# Designing an antibody Fv against VP5

The target, VP5 (its residues carry no chain prefix): MKIYTIYDRKGEIMAPPFPAVNNALAIRQFQFLCTRPGSVEQPNTLHDCPEDFALYYIGEFDDKTMKYTENYPATLLSSALDYVSVKE

The starting heavy (HC) and light (LC) chains, each numbered sequentially: VH: EVQLVESGGGLVKPGGSLKLSCAASGFTISSYRMSWVRQTPEKRLEWVAMITAVRGNTYYPDSVKGRFTISRDNAKNTLYLQMSSLRSEDTAMYYCARYFSDQGFDYWGQGTLVTVSA VL: DIQMTQSPASQSASLGESVTITCLASQTILFLLAWYQQKPGKSPQLLIYAAAKLADGVPSRFSGSGSGTKFSFKISSLQAEDFVSYYCQQYDGLPLTFGGGTKLEIK

Predicted structure:
């Protein structure tokens, strides 16, 4: 099971890691999160500040042995800039 | 097998316009982020434009924003840079570069020279 | 903007020696740093990405290290073809920015 995170470069923190079957599904999930418009009631910083967020592959979890195998340096898969324009 | 060939450089007066082309072969241009990077006579490298894979969103540094436009023609597998309101500081060798997301610029063309002088 | 400060601007060395080039970023870029080689009259060529990973076909005498703001590039056992120019580049944020370059000259 592959493990991913979204890095917030301005906050210098990572989101909680999440699993996906493969990179294509992780990218699809990230794209969905980036393209959802925010609102005052439910802001979406991935959409509103796309220059700050990127998707990384960070390792693999073997659910038969509980072994985690690190992928370091993490693989940058895409940026929110790929999906959301920064308008002036 | 991957090739990037720039063309369209030349001598132009300040305030003038010029359109650069970059013919790509060995890969599909719309599948990669593509950029223009220039090298000044002082040998400084400066990124000047990017177009994203698939959706084609465009980005520019403040030094050229509003004056330069990156575009592509997927049928011709060709990248373009339309330059307008040219200044002497735009004098540089202009490279077309392929961006690979975890590797930066993994392939560069040989460049086309743009000279802006009165 | 992320400013990249590359040092030294020039370096002399002899064949078989080792050299180290440094880049400092004005803010953290994690490990999103590339190193390029540029031979006279040629375009840049990628050597190192993600601070420490060798690009395909690059000899193992080239290496990189660092994370955050401080990065090093090392050439072990210098060959004649290595006496050219080198640039670092961050690709964490826009605008993409390069170090000022290092010209390596044979003693």
């Amino acid at each position: 099971m592959k493990i991913y995170t979204i890095y917030d470069r301005k906050g210098e923190i990572m989101a909680p890691p999440f699993p996906a079957v493969n990179n294509a599904l992780a990218i699809r999930q990230f794209q969905f999160l980036c393209t959802r418009p925010g609102s005052v009631e439910q802001p979406n910083t991935l959409h509103d500040c796309p220059e700050d967020f990127a998707l990384y592959y960070i390792g693999e979890f073997d659910d038969k042995t509980m072994k985690y195998t690190e992928n370091y340096p993490a693989t940058l898969l895409s940026s929110a800039l790929d999906y959301v324009s920064v308008k002036e | 097998e991957v090739q990037l060939v720039e063309s369209g450089g030349g001598l132009v007066k300040p305030g003038g316009s010029l359109k650069l082309s970059c013919a790509a072969s060995g890969f599909t241009i719309s599948s990669y982020r593509m950029s223009w990077v220039r090298q000044t006579p002082e040998k400084r490298l400066e990124w000047v434009a990017m177009i994203t894979a698939v959706r084609g969103n465009t980005y520019y540094p403040d030094s050229v924003k509003g004056r330069f436009t990156i575009s592509r023609d997927n049928a011709k597998n060709t990248l373009y840079l339309q330059m307008s309101s040219l200044r002497s500081e735009d004098t540089a060798m202009y490279y077309c570069a392929r961006y690979f997301s975890d590797q930066g610029f993994d392939y560069w063309g040989q460049g086309t020279l743009v000279t802006v002088s009165a | 903007d992320i400013q990249m400060t590359q040092s030294p601007a020039s370096q002399s060395a002899s064949l078989g020696e080792s050299v180290t080039i440094t880049c400092l970023a004005s803010q953290t870029i994690l490990f999103l740093l590339a190193w390029y080689q540029q031979k006279p009259g040629k375009s840049p060529q990628l050597l190192i990405y993600a601070a420490a990973k060798l690009a395909d076909g690059v000899p193992s005498r080239f290496s990189g290290s660092g994370s955050g703001t401080k990065f090093s590039f090392k050439i072990s056992s210098l060959q004649a073809e290595d006496f050219v120019s080198y640039y670092c580049q961050q690709y964490d944020g826009l605008p993409l920015t390069f170090g000022g370059g290092t010209k390596l000259e044979i003693k």

All structures and binding outcomes here are computed predictions, not measurements.

## 1. LC Lys53→Asn/LC Asp92→Ser

LC Lys53 in CDR-L2 rests on Pro73 and hydrogen-bonds to its backbone; LC Asp92 in CDR-L3 forms a salt bridge with Arg9. Is this mutant predicted to bind more strongly than the starting design, or more weakly?

Far more weakly, with no reliable pose. Asparagine may fall short of Pro73, and serine cannot pair charges with Arg9. The starting design remains the running best.

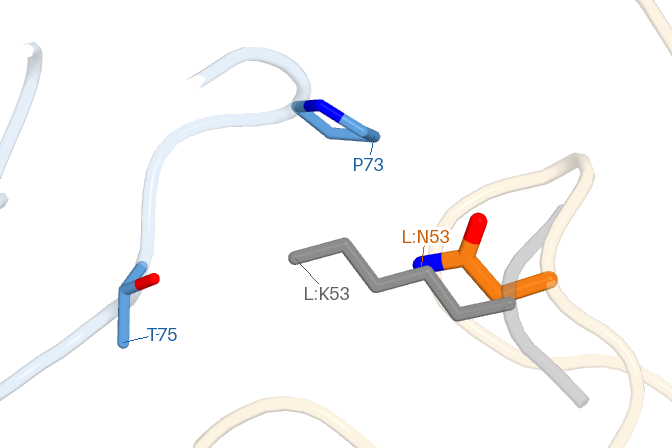
LC Lys53→Asn near Pro73 and Thr75, with the old side chain gray, the new one orange and target residues blue. Only one of the repeated predictions is pictured each time, with dashes for its possible hydrogen bonds; the text counts only contacts that most of the models share.

## 2. HC Ser101→Met/LC Phe31→Leu

HC Ser101 in CDR-H3 hydrogen-bonds to the Leu76 backbone; LC Phe31 in CDR-L1 lies against Tyr56, Pro73 and Ala74. Would these changes hurt the predicted grip?

Yes, severely, and the pose becomes uncertain. Losing either the hydroxyl or the broad aromatic face could be responsible.

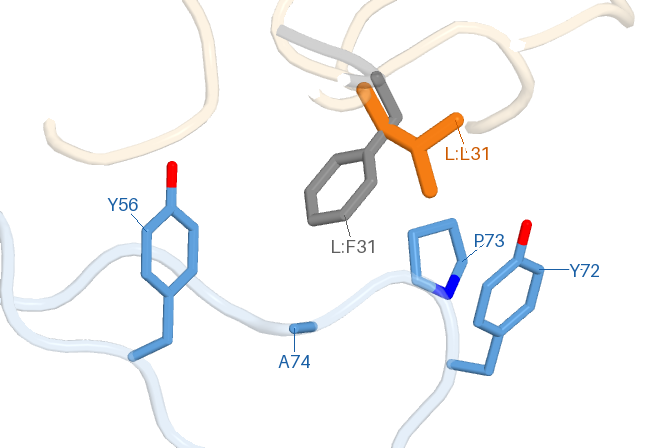
LC Phe31→Leu beside Tyr56, Tyr72, Pro73 and Ala74.

## 3. HC Asn57→Gln/LC Leu30→Met

HC Asn57 in CDR-H2 hydrogen-bonds to Ser85 and the Leu81 backbone; LC Leu30 contacts Tyr7. Does this mutant bind better in the model?

No, worse, and without a dependable placement. Both changes preserve the general chemistry, so side-chain length or shape may matter.

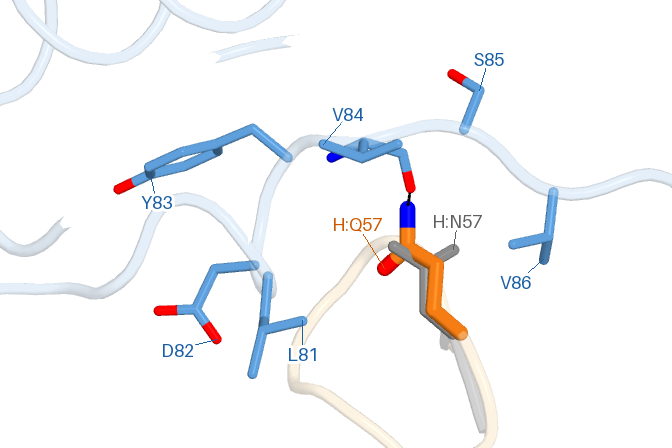
HC Asn57→Gln beside the stretch from Leu81 to Val86.

## 4. HC Arg33→Tyr/HC Asp102→Leu

HC Arg33 in CDR-H1 forms a salt bridge with Asp82; HC Asp102 sits against Thr75 and Leu76. Would you expect this mutant to destabilise the complex?

Yes, the predicted loss is large, and no clear pose emerges. Tyrosine cannot balance Asp82's charge, though the leucine may share the blame.

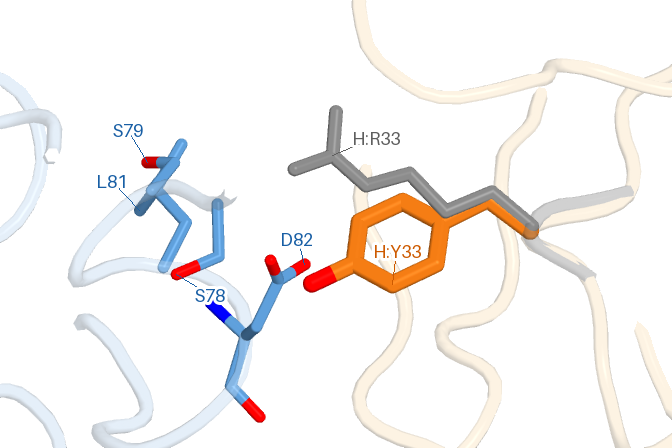
HC Arg33→Tyr, overlaid on the earlier pose, near Ser78, Ser79, Leu81 and Asp82.

## 5. HC Arg33→Tyr/HC Ser101→Trp

HC Arg33 pairs with Asp82, and HC Ser101 bonds to the Leu76 backbone. Does this combination give VP5 a stronger predicted partner?

No, a much weaker one, with its position unresolved. Both mutants lacking HC Arg33 fare badly, suggesting that the salt bridge matters and leaving tryptophan's own effect unknown.

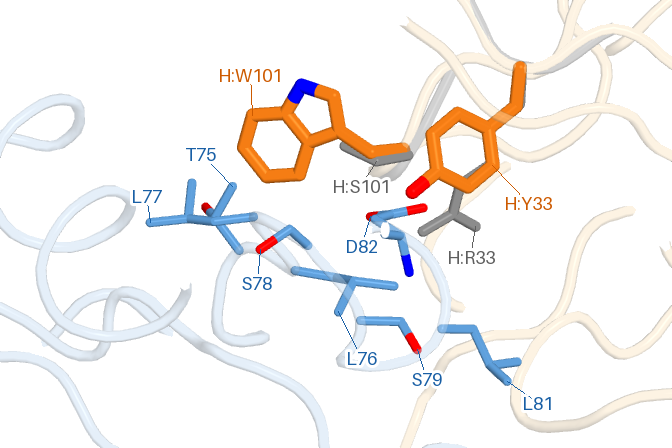
HC Ser101→Trp/HC Arg33→Tyr, overlaid on the earlier pose, near Leu76, Leu77 and Asp82.

## 6. HC Ser101→Asp/LC Gln27→Arg

HC Ser101 bonds to the Leu76 backbone, while LC Gln27 only grazes Arg9. Which describes this mutant's predicted binding, stronger or weaker?

Weaker, and the model cannot place it reliably. Aspartate brings charge beside leucines, and the new arginine may repel Arg9.

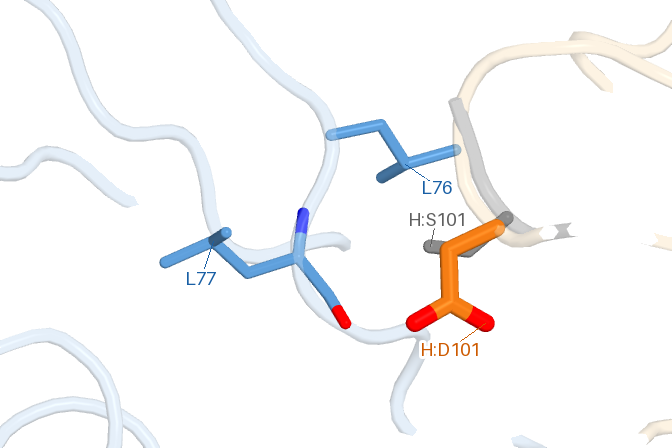
HC Ser101→Asp beside Leu76 and Leu77.

## 7. HC Arg55→Lys/LC Leu32→Asn

HC Arg55 in CDR-H2 leans on Tyr83; LC Leu32 in CDR-L1 touches Tyr56 and Leu76. Would these changes loosen the modelled grip?

No, they improve it, and this mutant becomes the running best. HC Lys55 still touches Tyr83 and adds a hydrogen bond to its backbone, while LC Asn32 hydrogen-bonds to Tyr56. These bonds plausibly outweigh a less welcome shift that brings HC Asp102 near the like-charged Asp82.

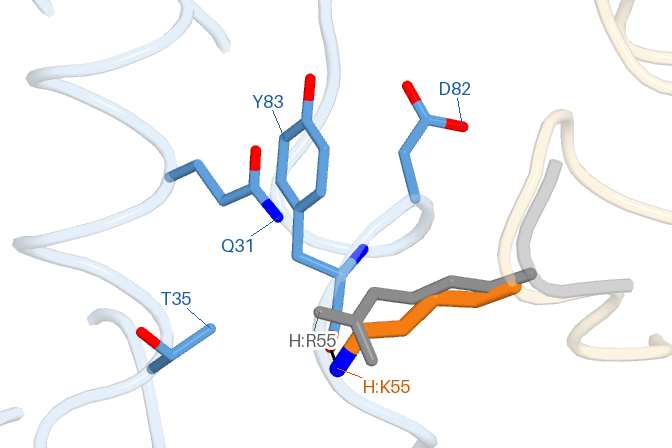
HC Arg55→Lys near Gln31, Thr35, Asp82 and Tyr83.

## 8. HC Asn57→Arg/LC Asp92→Trp

HC Asn57 bonds to Ser85 and the Leu81 backbone, and LC Asp92 pairs with Arg9. Is binding predicted to improve?

No, it is far worse, with no trustworthy pose. Two compact polar residues become bulky, probably disrupting hydrogen bonds and sacrificing the salt bridge.

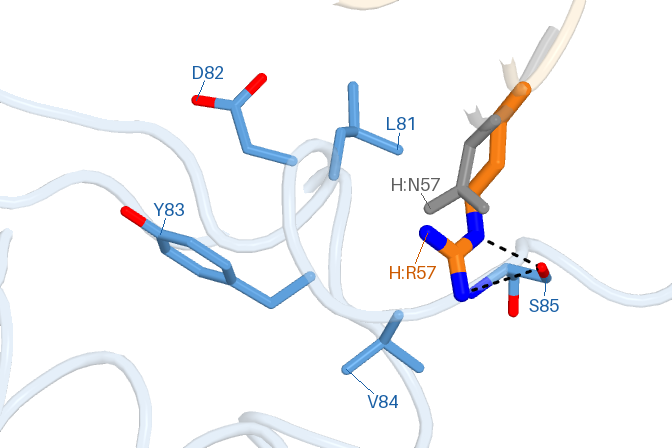
HC Asn57→Arg beside the stretch from Leu81 to Ser85.

## 9. HC Ser101→Thr/LC Asn32→Leu

HC Ser101 bonds to the Leu76 backbone, and LC Asn32 to Tyr56. Would you expect a less stable complex?

Yes, it is predicted to be destabilised. Both hydrogen bonds disappear: HC Thr101 only brushes Leu76 and Leu77, and the restored LC Leu32 scarcely reaches Tyr56 and Leu76. A hydroxyl alone seems insufficient at HC 101, perhaps because threonine's branch alters its aim.

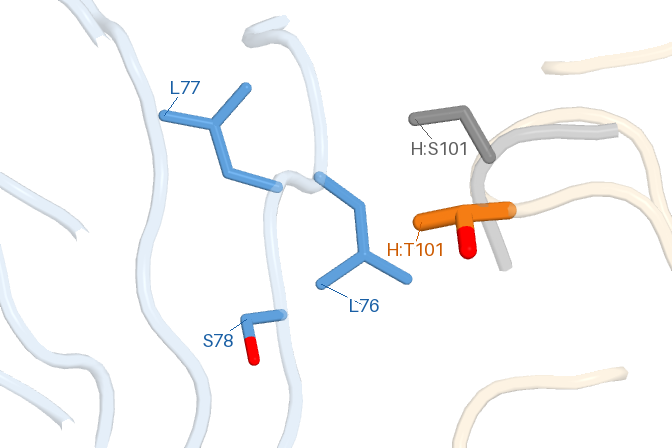
HC Ser101→Thr beside Leu76, Leu77 and Ser78.

## 10. HC Asp102→Glu/LC Phe31→Val

HC Asp102 touches Leu76 and lies near Asp82; LC Phe31 covers Tyr56, Tyr72, Pro73 and Ala74. Does VP5 gain a stronger partner in the model?

No, a weaker one. HC Glu102 makes only glancing contact with Thr75 and Leu76, LC Val31 reaches just Pro73, and LC Lys53 loses its backbone bond. Valine is probably too small for this patch.

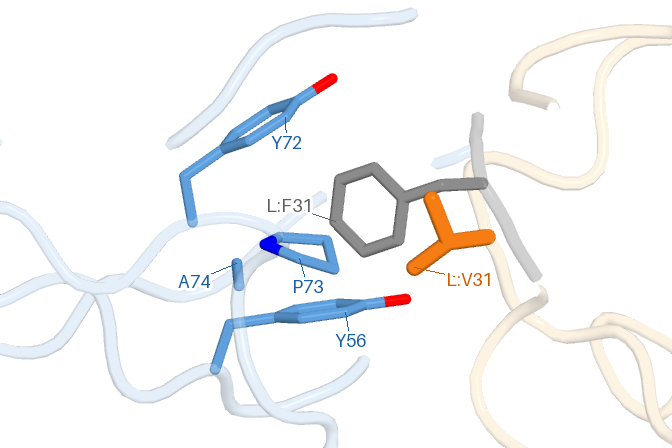
LC Phe31→Val beside Tyr56, Tyr72, Pro73 and Ala74.

## 11. HC Asn57→Ala/LC Asn32→Phe

HC Asn57 bonds to Ser85 and the Leu81 backbone, and LC Asn32 to Tyr56. Should we expect stronger or weaker binding than the running best?

Much weaker, the model predicts, and it settles on no pose. Neither new side chain can make the hydrogen bonds that the asparagines supplied.

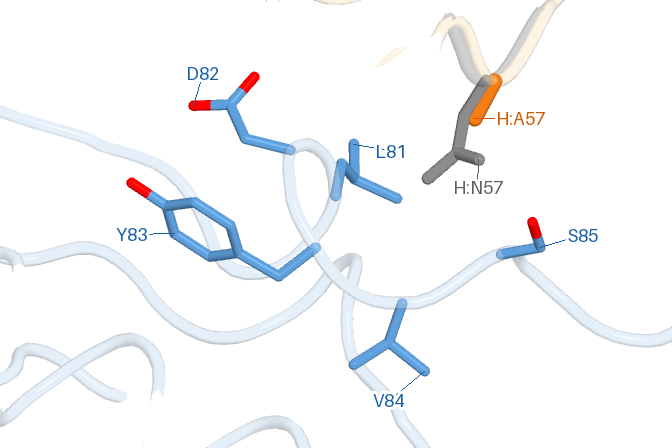
HC Asn57→Ala, overlaid on the earlier pose, beside Leu81 through Ser85.

## 12. LC Ala50→Met/LC Lys53→Thr

LC Ala50 hardly touches Pro73, whereas LC Lys53 lies against it and bonds to its backbone. Would the predicted grip suffer?

Yes, greatly, leaving the binder's position in doubt. Threonine lacks lysine's reach, and methionine may crowd the proline.

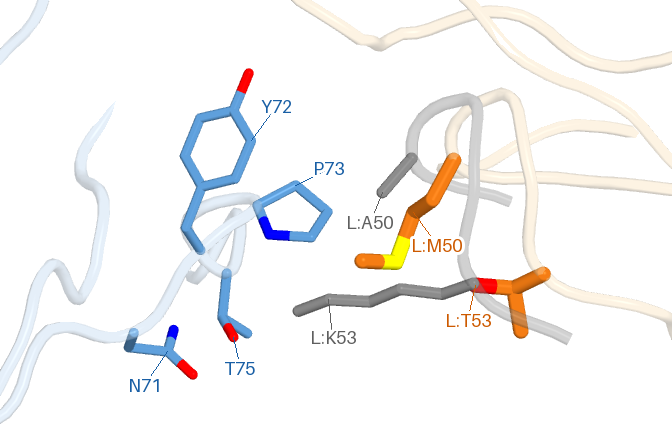
LC Lys53→Thr/LC Ala50→Met near Asn71, Tyr72, Pro73 and Thr75.

## 13. LC Gly93→Ser/LC Leu94→Arg

In CDR-L3, LC Gly93 skims Arg9 and LC Leu94 nestles against Leu81. Does the modelled binding get better?

No, far worse, with no convincing pose. Arginine puts charge into a hydrophobic contact, and replacing glycine may strain the loop.

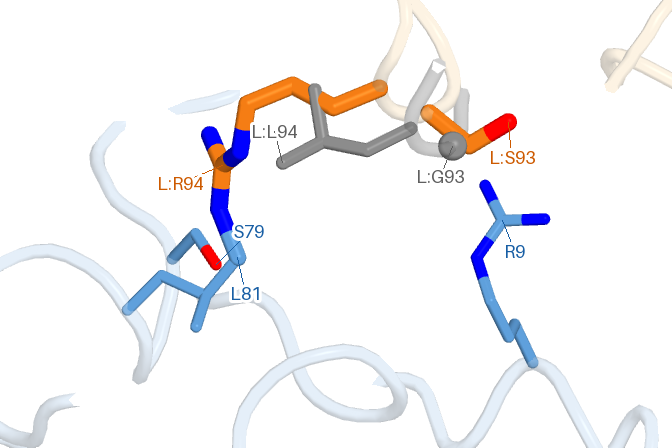
LC Leu94→Arg/LC Gly93→Ser near Arg9, Ser79 and Leu81.

## 14. HC Thr52→Ser/HC Ser101→Tyr

HC Thr52 in CDR-H2 rests on Asp82, and HC Ser101 bonds to the Leu76 backbone. Would you expect the complex to be destabilised?

No, it is predicted to be greatly stabilised, making this the running best. HC Ser52 adds a hydrogen bond to the Asp82 backbone. HC Tyr101 packs against Ile27 and Leu77 and hydrogen-bonds to Asn23, while HC Asp102 now bonds backbone to backbone with Leu76. HC Asn57 loses its bond to Ser85.

Tyrosine offers both a ring and a distant hydroxyl, a combination that methionine, tryptophan, aspartate and threonine lack. That may explain the gain, although HC Ser52 could contribute too.

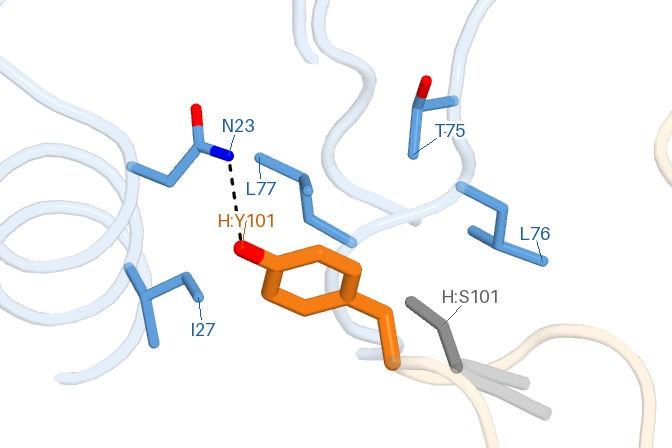
HC Ser101→Tyr near Asn23, Ile27, Thr75, Leu76 and Leu77.

## 15. LC Asn32→Trp/LC Lys53→Arg

LC Asn32 bonds to Tyr56; LC Lys53 now bonds to Asn71 as well as the Pro73 backbone. Is this mutant a stronger predicted partner?

No, a far weaker one, lacking a reliable pose. Tryptophan may be too bulky beside Tyr56, and arginine keeps the charge but may not reproduce lysine's geometry.

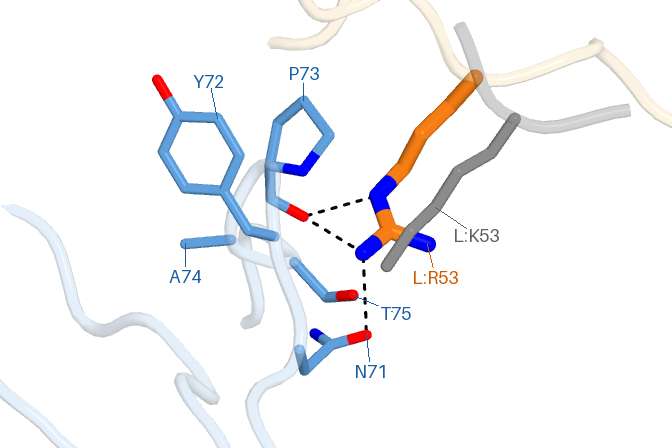
LC Lys53→Arg beside Asn71 through Thr75.

## 16. HC Tyr99→His/LC Ala52→Gln

Neither HC Tyr99 in CDR-H3 nor LC Ala52 in CDR-L2 steadily touches VP5. Is the predicted binding stronger or weaker?

Stronger, so both changes are kept. LC Gln52 reaches Pro73, as does LC Ala50, although LC Phe31 loses Tyr72. Fuller coverage of the proline may help. HC His99 makes no steady contact, so contacts cannot explain any part it plays.

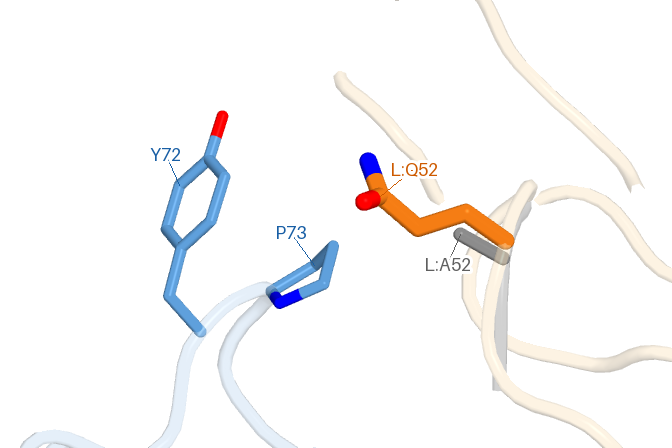
LC Ala52→Gln beside Tyr72 and Pro73.

## What VP5 wants from a binder

Mutant 16 is the overall best, with a confident pose and far better predicted binding than the start. It carries HC Thr52→Ser/HC Arg55→Lys/HC Tyr99→His/HC Ser101→Tyr and LC Leu32→Asn/LC Ala52→Gln.

Its sequences: VH: EVQLVESGGGLVKPGGSLKLSCAASGFTISSYRMSWVRQTPEKRLEWVAMISAVKGNTYYPDSVKGRFTISRDNAKNTLYLQMSSLRSEDTAMYYCARHFYDQGFDYWGQGTLVTVSA VL: DIQMTQSPASQSASLGESVTITCLASQTILFNLAWYQQKPGKSPQLLIYAAQKLADGVPSRFSGSGSGTKFSFKISSLQAEDFVSYYCQQYDGLPLTFGGGTKLEIK

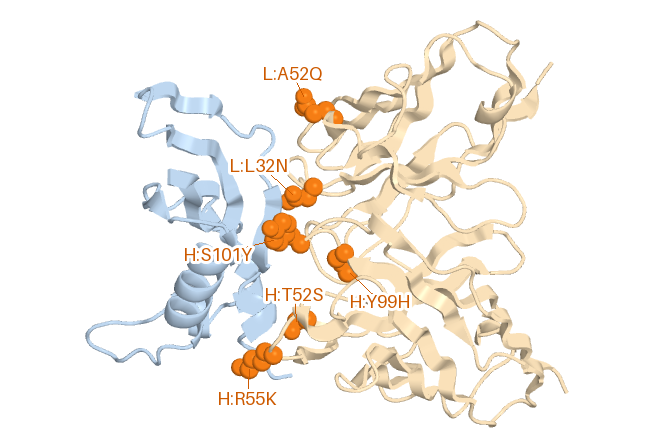
The final complex, with VP5 pale blue, the binder pale orange and changed side chains as orange spheres.

Because changes came in pairs, individual preferences are inferences. The predictions favor keeping two salt bridges, HC Arg33 with Asp82 and LC Asp92 with Arg9. Along Leu81 to Tyr83, they favor backbone hydrogen bonds from HC Ser52, HC Lys55, HC Asn57 and HC Tyr59, with hydrophobic LC Leu94 against Leu81.

In CDR-H3, they favor a hydroxyl-tipped ring at HC 101 spanning Leu77, Ile27 and Asn23, with HC Asp102 and HC Gln103 following the strand around Leu76. Around Tyr56 and Pro73, they favor aromatic LC Phe31, small polar LC Asn32, and the reach of LC Gln52 and LC Lys53.

They argue against removing either salt bridge, shrinking LC Phe31, adding bulk at LC 32, putting charge at LC 94, or replacing HC Asn57 or LC Lys53, even with close chemical relatives.